# Fitting a nanobody to a ribonuclease P protein

This site on the ribonuclease P protein component of Onion yellows phytoplasma poses a mixed chemical problem. Its helices carry greasy side chains, while nearby loops present positive charges and backbone groups that need hydrogen bonds. A binder has to cover the first without leaving the others buried and unpaired.

Target sequence: MWNLYFLKLLIDVLNIKVKNFRIIKKMKRKYILKKESEITPVFKSKKRYGNSLFIIYYVKQTAFPHFKFALSVGKKYGKAHERNLIKRRLRAIIRSVSPCLNPKMFFVIVIKAQAKNLTFQQLKTFFLQFATKTRILLSNK

Starting nanobody: QLQLVESGGGLVQAGGSMRLSCAASRNTDRWSMGWHRQAPGKQRELVAKIWVRLIGYADSVKGRFTISRDNTKNTVYLQMNSLKVEDTAVYYCAAADIANMKLYWGQGTQVTVSS

Structure prediction before any mutation:
């Protein structure tokens, strides 16, 4: 169930996080899964959660002191500029909540065509829901 | 299905202090918890929020209010210092179950700051 108060609550959380933490642009290359040796275990784990919008594949790891991720969007999603836009939006979302992400996780987000019509806030909400369900998002403990 | 019970409201003199509590009926370790307030004739506004490693405040209360949480008691607190008349409002505890996209509100507790 999703309503205006829930959206405002979620938006306010993310805005407050920005004000209370110094978000720096440190999470570029070192947080990106690029090597086949890093990506293959994520898919081989068979751990995934998803729907018609995205599928997140994930695996626990101890080789690195921080999380890594990759974004995958197929050509069926849309034109190049549309694929770049959704990738840019998801990177911004992940960066904005990076202090809350489990450093022991590698994950790959496979973006499906139905995600094309989501607003930025809807995209953020669904990412956070999926991250919570997969334990990519840390708990308060 | 979550019940939130606020306590600690009442009447206080300007410049005074008050502590609100919000007890949750179950574990909220993976939930976003916060306080909102609504003054007469105004829209409900966020006051403070605690989620994972992040704590945030509305600009109007920053430096005066402190949110904290005791996970062993499933309770969230709002310590309000240096209270002003404009802090007068009904204060609501809010809990967001992000995984299931559900939002829960407490019944509210009145805080009245007299000059």
């Amino acid at each position: 169930m999703w309503n205006l108060y829930f959206l405002k609550l979620l938006i306010d959380v993310l805005n407050i996080k920005v004000k209370n933490f110094r978000i720096i642009k440190k999470m570029k290359r070192k947080y990106i899964l690029k090597k086949e040796s890093e990506i293959t275990p994520v898919f081989k784990s068979k751990k995934r959660y998803g729907n018609s919008l995205f599928i997140i594949y994930y695996v626990k790891q101890t080789a690195f002191p921080h999380f890594k991720f990759a974004l995958s969007v197929g050509k069926k999603y849309g034109k190049a500029h549309e694929r770049n836009l959704i990738k840019r939006r998801l990177r911004a979302i992940i960066r904005s909540v990076s202090p809350c992400l489990n450093p022991k996780m590698f994950f790959v987000i496979v973006i499906k065509a139905q995600a094309k019509n989501l607003t930025f806030q809807q995209l953020k909400t669904f990412f956070l829901q999926f991250a919570t369900k997969t334990r990519i998002l840390l708990s308060n403990k | 299905q979550l019940q939130l019970v606020e306590s600690g409201g009442g009447l206080v003199q300007a410049g005074g202090s008050m502590r609100l509590s919000c007890a949750a009926s179950r574990n909220t370790d993976r939930w976003s918890m916060g306080w909102h307030r609504q003054a007469p004739g105004k829209q409900r506004e966020l006051v403070a929020k605690i989620w994972v490693r992040l704590i945030g405040y509305a600009d109007s209360v920053k430096g005066r209010f402190t949110i904290s949480r005791d996970n062993t008691k499933n309770t969230v607190y709002l310590q309000m210092n240096s209270l002003k008349v404009e802090d007068t409002a009904v204060y609501y505890c809010a809990a967001a179950d992000i995984a299931n996209m559900k939002l829960y509100w407490g019944q509210g507790t009145q805080v009245t700051v007299s000059s």

All structures and effects on binding here are computed predictions, not measurements. Numbering runs sequentially along each chain and follows no antibody scheme. Mutations are always in the binder, whose binding loops are CDR1, CDR2 and CDR3. Each design is compared with the parent, the best design so far.

Design 1. What does Y57->E do in CDR2, where the tyrosine only grazes target I16? Result: the design probably comes out behind in the prediction, and the parent stays. The glutamate hardly reaches target K17, and binder T28 and W31 lose backbone hydrogen bonds to target N140, which may outweigh any charge attraction.

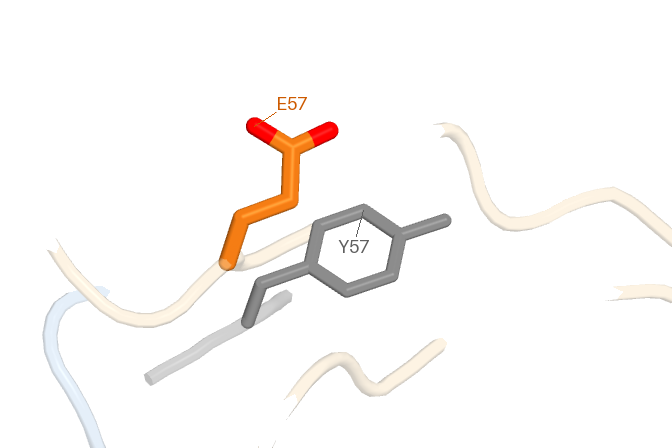
Y57->E, with the old side chain gray and the new orange; target residues, blue in other close-ups, are too distant to draw. Only one of the repeated predictions is pictured each time, with dashes for its possible hydrogen bonds; the text follows the consensus of the predictions, so the two can differ.

Design 2. How does W51->Q in CDR2 fare with M101->I in CDR3? The tryptophan rests against target L128 and L137, the methionine against target W2, F6, T125 and Q129. Result: the pair falls far behind and is dropped. No reliable binding arrangement emerges. Losing hydrophobic coverage is a plausible cause, though either mutation could be responsible.

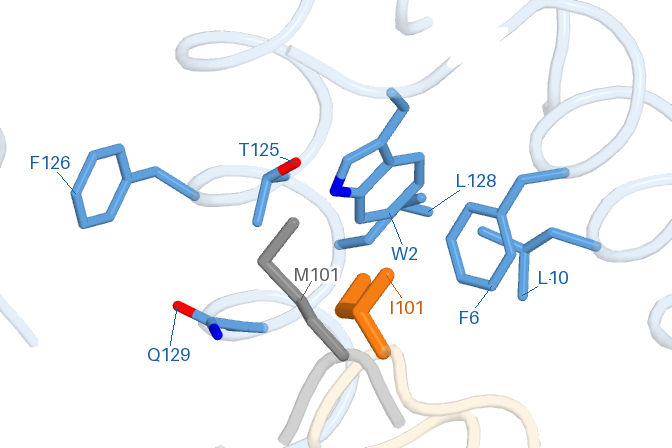
M101->I among target W2, F6, L10, T125, F126 and Q129.

Design 3. What follows from R53->I in CDR2 and A99->L in CDR3? The arginine contacts target L138, while the alanine sits against target T132 and K133, its backbone bonded to Q129. Result: this design comes out behind and is set aside. It cannot be placed confidently. Leucine may crowd the helix, but its effect is not isolated.

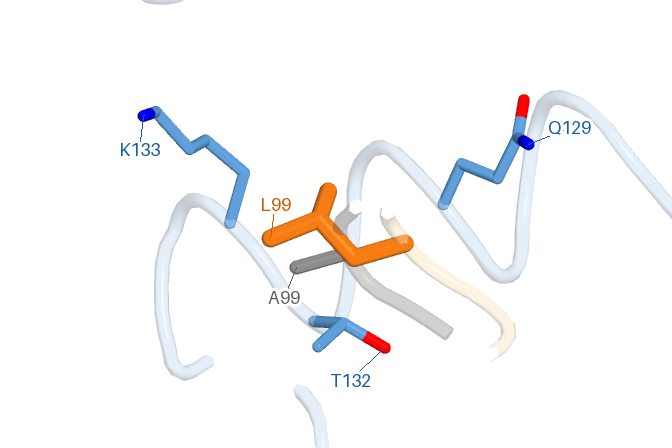
A99->L beside target Q129, T132 and K133.

Design 4. What if CDR2 takes K49->N and Y57->S? The lysine lies against target V13 and I16, and the tyrosine brushes I16. Result: the prediction is about level, so the parent stays. Asparagine keeps the V13 contact and serine skims target I16 and K19. Gains and losses elsewhere may cancel.

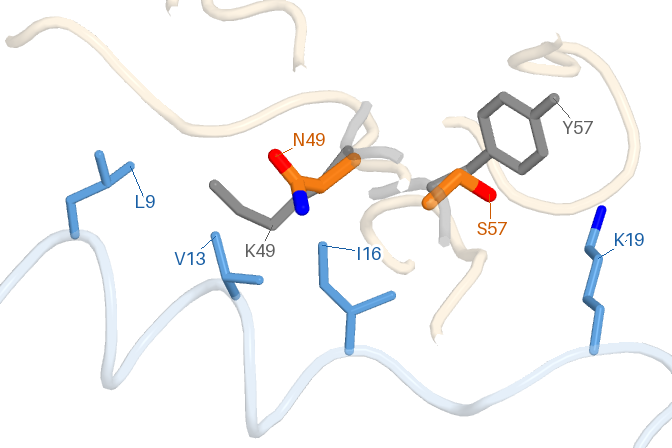
K49->N and Y57->S with target L9, V13, I16 and K19.

Design 5. How do L54->M and I55->S affect CDR2? The leucine touches target F21 and C100, and the isoleucine's backbone bonds to target N20. Result: the design edges slightly ahead in the prediction and becomes the parent. Methionine meets target V18, V97 and C100, while serine makes only glancing contact. The flexible methionine may suit this greasy patch, although the credit cannot be divided.

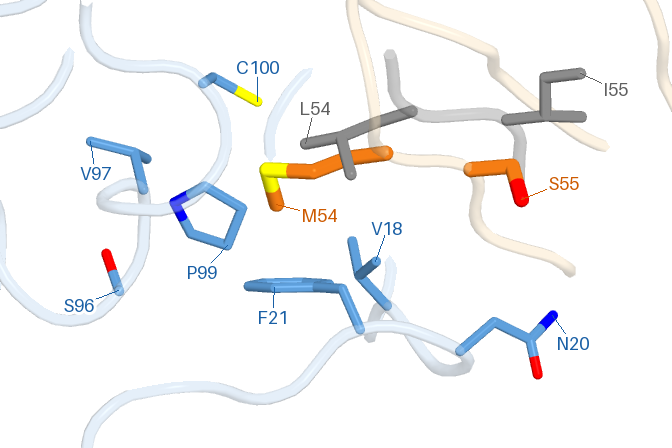
L54->M and I55->S near target V18, N20, F21, V97 and C100.

Design 6. What happens with K49->Q and R53->P in CDR2? The lysine now lies along target V13 through I16, bonding to the backbone of V13 and L14. The arginine touches target L138 and bonds to the backbone of P99. Result: far behind, and neither mutation is kept. The binder's placement is uncertain. Proline removes hydrogen-bond donors and restricts the backbone, which could disrupt the loop, but glutamine may contribute.

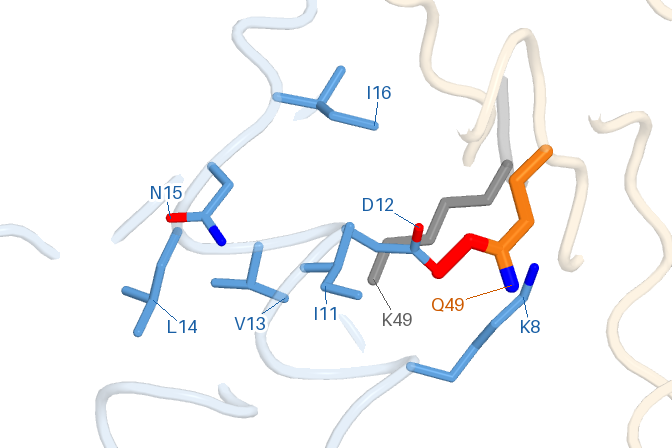
K49->Q alongside target D12, V13, L14, N15 and I16.

Design 7. What does M54->E do where the methionine contacts target V18, V97 and C100? Result: the prediction puts it far behind, so methionine stays. No dependable complex is modelled, likely because a carboxylate is costly to strip of water against nonpolar side chains.

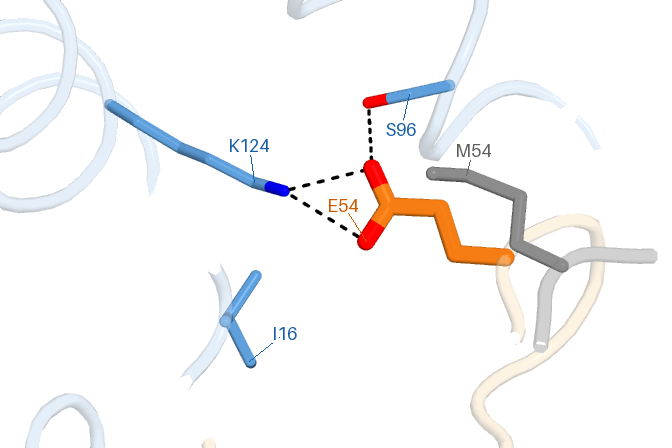
M54->E with target I16, S96 and K124, the parent overlaid on the new pose.

Design 8. How does CDR2 respond to W51->F with S55->I? The tryptophan leans on target L128 and L137, and the serine just reaches target K17, V18 and K19. Result: the design comes out far ahead and is the new parent. Phenylalanine contacts target L14 and L137, and isoleucine lies against target K19. The backbones of binder I55 and R53 now pair with those of target K17 and K19, respectively. The smaller ring may let CDR2 settle along this loop, but neither mutation is tested alone.

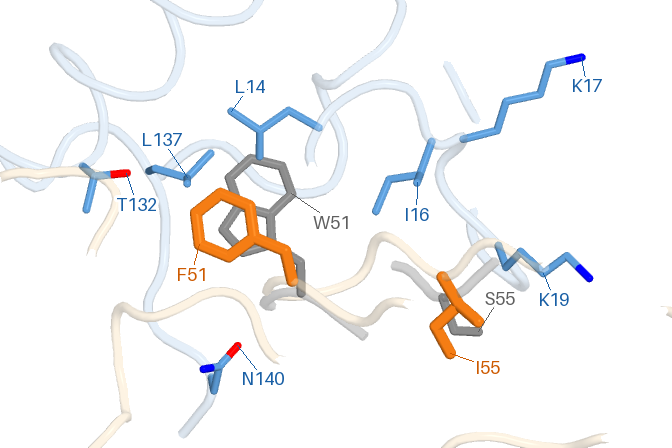
W51->F and S55->I with target L14, K17, K19 and L137.

Design 9. What comes of M101->W in CDR3, where methionine nestles among target F6, L10, F126 and Q129? Result: essentially a tie, and the parent is retained. Tryptophan adds target W2 and T125 but leaves F6, while CDR1 loses hydrogen bonds to target N140. The broader packing may simply offset those losses.

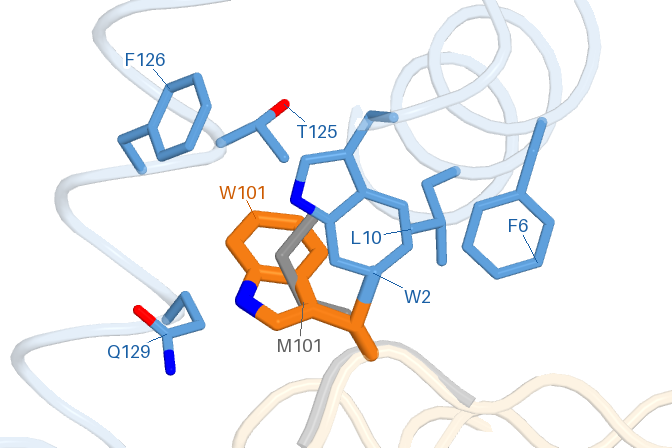
M101->W amid target W2, F6, L10, T125, F126 and Q129.

Design 10. What about R30->K in CDR1 with M54->L? The arginine contacts target S139 and the like-charged R135, and bonds to the backbone of L137. The methionine touches target I16, K17, V18 and C100. Result: the pair lands behind and is discarded. The binder shifts, with lysine bonding to the backbone of target T132 and leucine meeting target N20, V97, P99 and C100. Lost CDR1 bonds to target N140 may explain the decline.

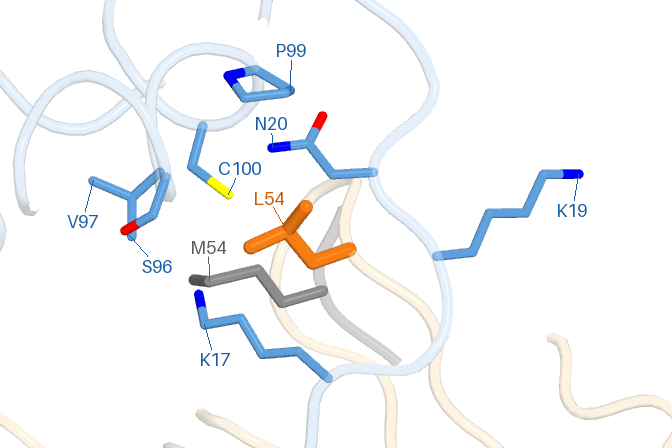
M54->L near target K17, N20, V97, P99 and C100.

Design 11. What does K49->H change? The lysine lies against target V13 and I16 and bonds to the backbone of D12 and N15. Result: histidine comes out ahead in the prediction and joins the parent. It keeps only the V13 contact, so the contacts do not explain the gain.

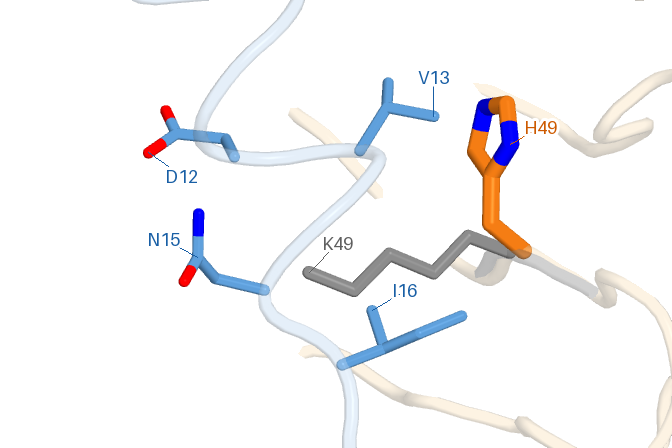
K49->H beside target D12, V13, N15 and I16.

Design 12. How do W31->H in CDR1 and M54->I fare together? The tryptophan's backbone bonds to target N140, and the methionine spans target I16, K17, V18 and C100. Result: they trail the parent by a wide margin and are dropped. No trustworthy placement emerges. Branched isoleucine may fit poorly, or the smaller histidine may unsettle CDR1.

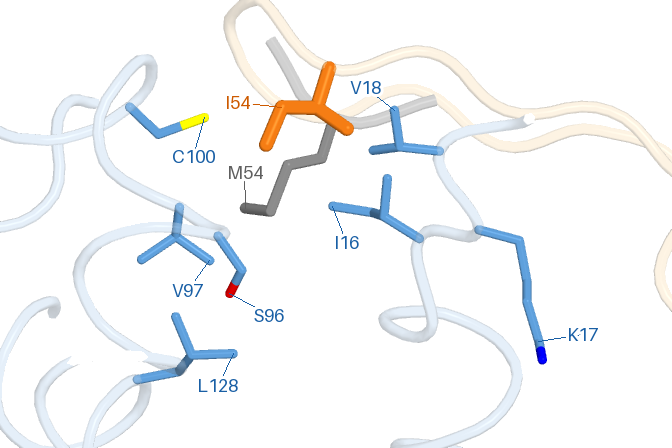
M54->I among target I16, K17, V18, V97 and C100.

Design 13. What if M54->L accompanies I55->T? The methionine covers that same patch, while the isoleucine touches target K19 and pairs with the backbone of K17. Result: this design finishes far behind, leaving the parent unchanged. Leucine retains only target C100, threonine bonds to target R22, and binder R53 loses its pairing with K19. CDR2 appears to slip out of alignment.

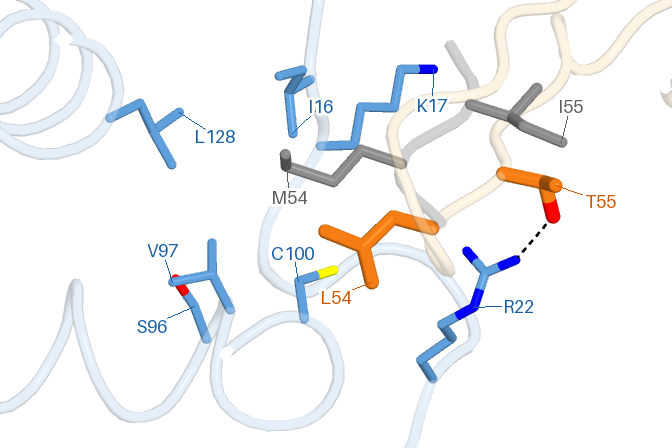
M54->L and I55->T with target I16, K17, R22 and C100.

Design 14. What is the effect of M54->D, replacing the methionine between target I16, K17, V18 and C100? Result: aspartate comes out far behind and is not kept. As with glutamate, the complex is uncertain, suggesting that this patch resists negative charge despite the nearby lysines.

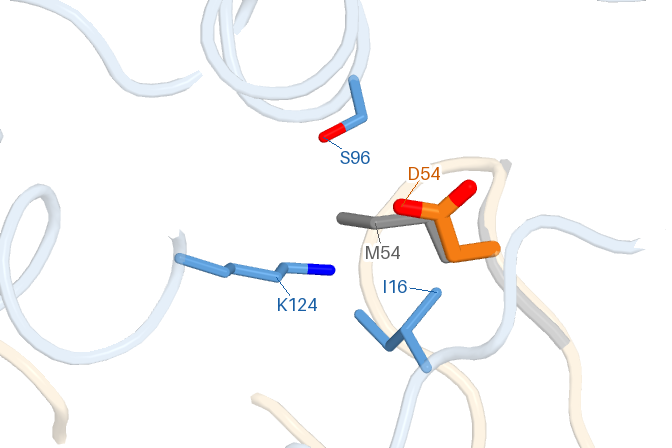
M54->D with target I16, S96 and K124, the parent superimposed on the new pose.

Design 15. How does A99->T play out, where alanine meets target T132 and K133 and bonds through its backbone to Q129? Result: the design falls behind, so alanine remains. Threonine keeps the packing but loses that bond, and several CDR2 contacts disappear. Its branch may nudge the binder out of position.

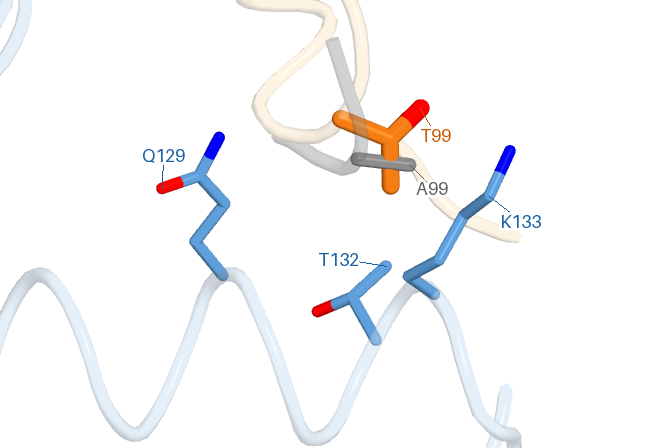
A99->T next to target Q129, T132 and K133.

Design 16. What does V52->L do in CDR2? The valine contacts target C100, L137 and L138, and its backbone bonds to N140. Result: far behind in the prediction, and valine stays. Leucine trades target C100 for S139 and loses the N140 bond, as do binder T28 and D29. The longer side chain probably displaces the target's tail.

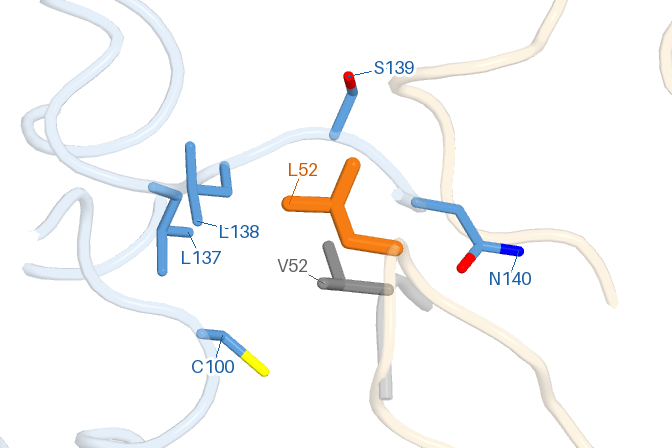
V52->L with target C100, L137, L138, S139 and N140.

Design 17. What happens with G56->V in CDR2, where glycine scarcely meets target I16? Result: it runs about even with the parent and is not adopted. Valine rests on target N15 and I16, and further contacts appear elsewhere. There seems to be room here, but little reward for filling it.

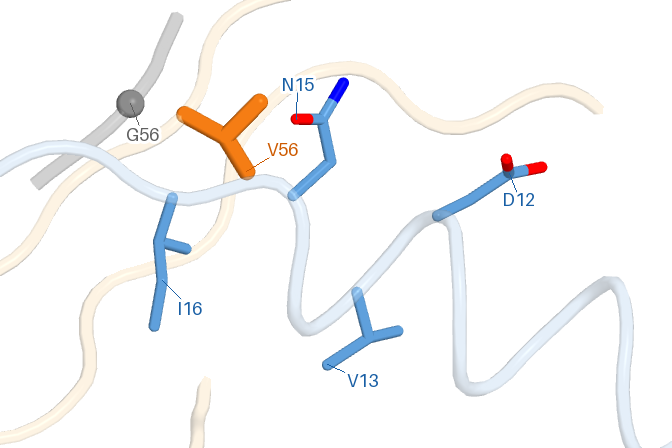
G56->V near target D12, V13, N15 and I16.

Design 18. How does M54->L combine with A99->E? The methionine touches target I16, K17, V18 and C100, and the alanine engages target Q129, T132 and K133. Result: the prediction leaves the pair far behind, and the parent stands. Leucine keeps only V18 and C100, glutamate loses T132, and CDR1 gives up bonds to target N140. A salt bridge gained between binder D29 and target K141 apparently cannot compensate.

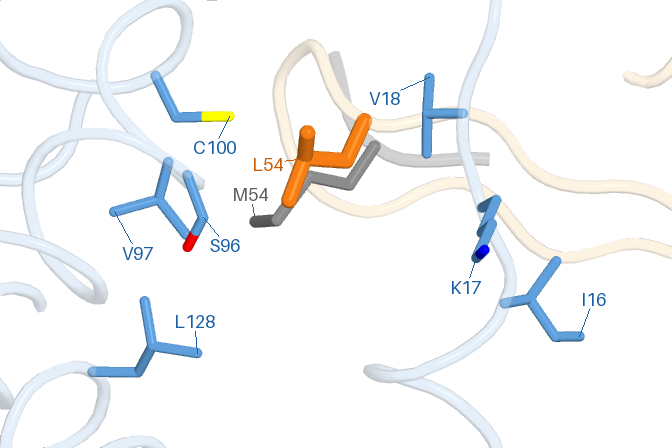
M54->L beside target I16, K17, V18, V97 and C100.

The best overall is design 11, which differs from the start by K49->H, W51->F and L54->M, with position 55 back at isoleucine. It comes out far ahead of the start in predicted binding, and its interface is modelled with moderate confidence.

Final sequence: QLQLVESGGGLVQAGGSMRLSCAASRNTDRWSMGWHRQAPGKQRELVAHIFVRMIGYADSVKGRFTISRDNTKNTVYLQMNSLKVEDTAVYYCAAADIANMKLYWGQGTQVTVSS

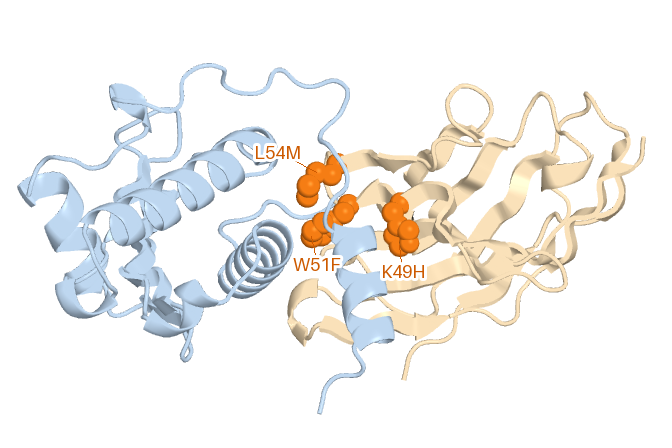
The final complex, with the target pale blue, the binder pale orange and side chains that differ from the start as orange spheres.

The predictions favor a closely fitted, largely hydrophobic CDR2: histidine at 49 against target V13, phenylalanine at 51 against target L14 and L137, compact valine at 52, and flexible methionine at 54 between target V18 and C100. The cases for phenylalanine, and for methionine over other nonpolar residues, rest on paired mutations. In CDR3, they favor a small alanine at 99 and a sizeable nonpolar residue at 101, where methionine and tryptophan fare alike.

Backbone hydrogen bonds frame this packing. Binder R53 and I55 pair with target K19 and K17, while CDR1 and binder V52 hold target N140, joined by framework R69 and N71. The predictions argue against acids at 54, extra bulk at 52 or 99, and new contacts that come at the expense of those backbone bonds.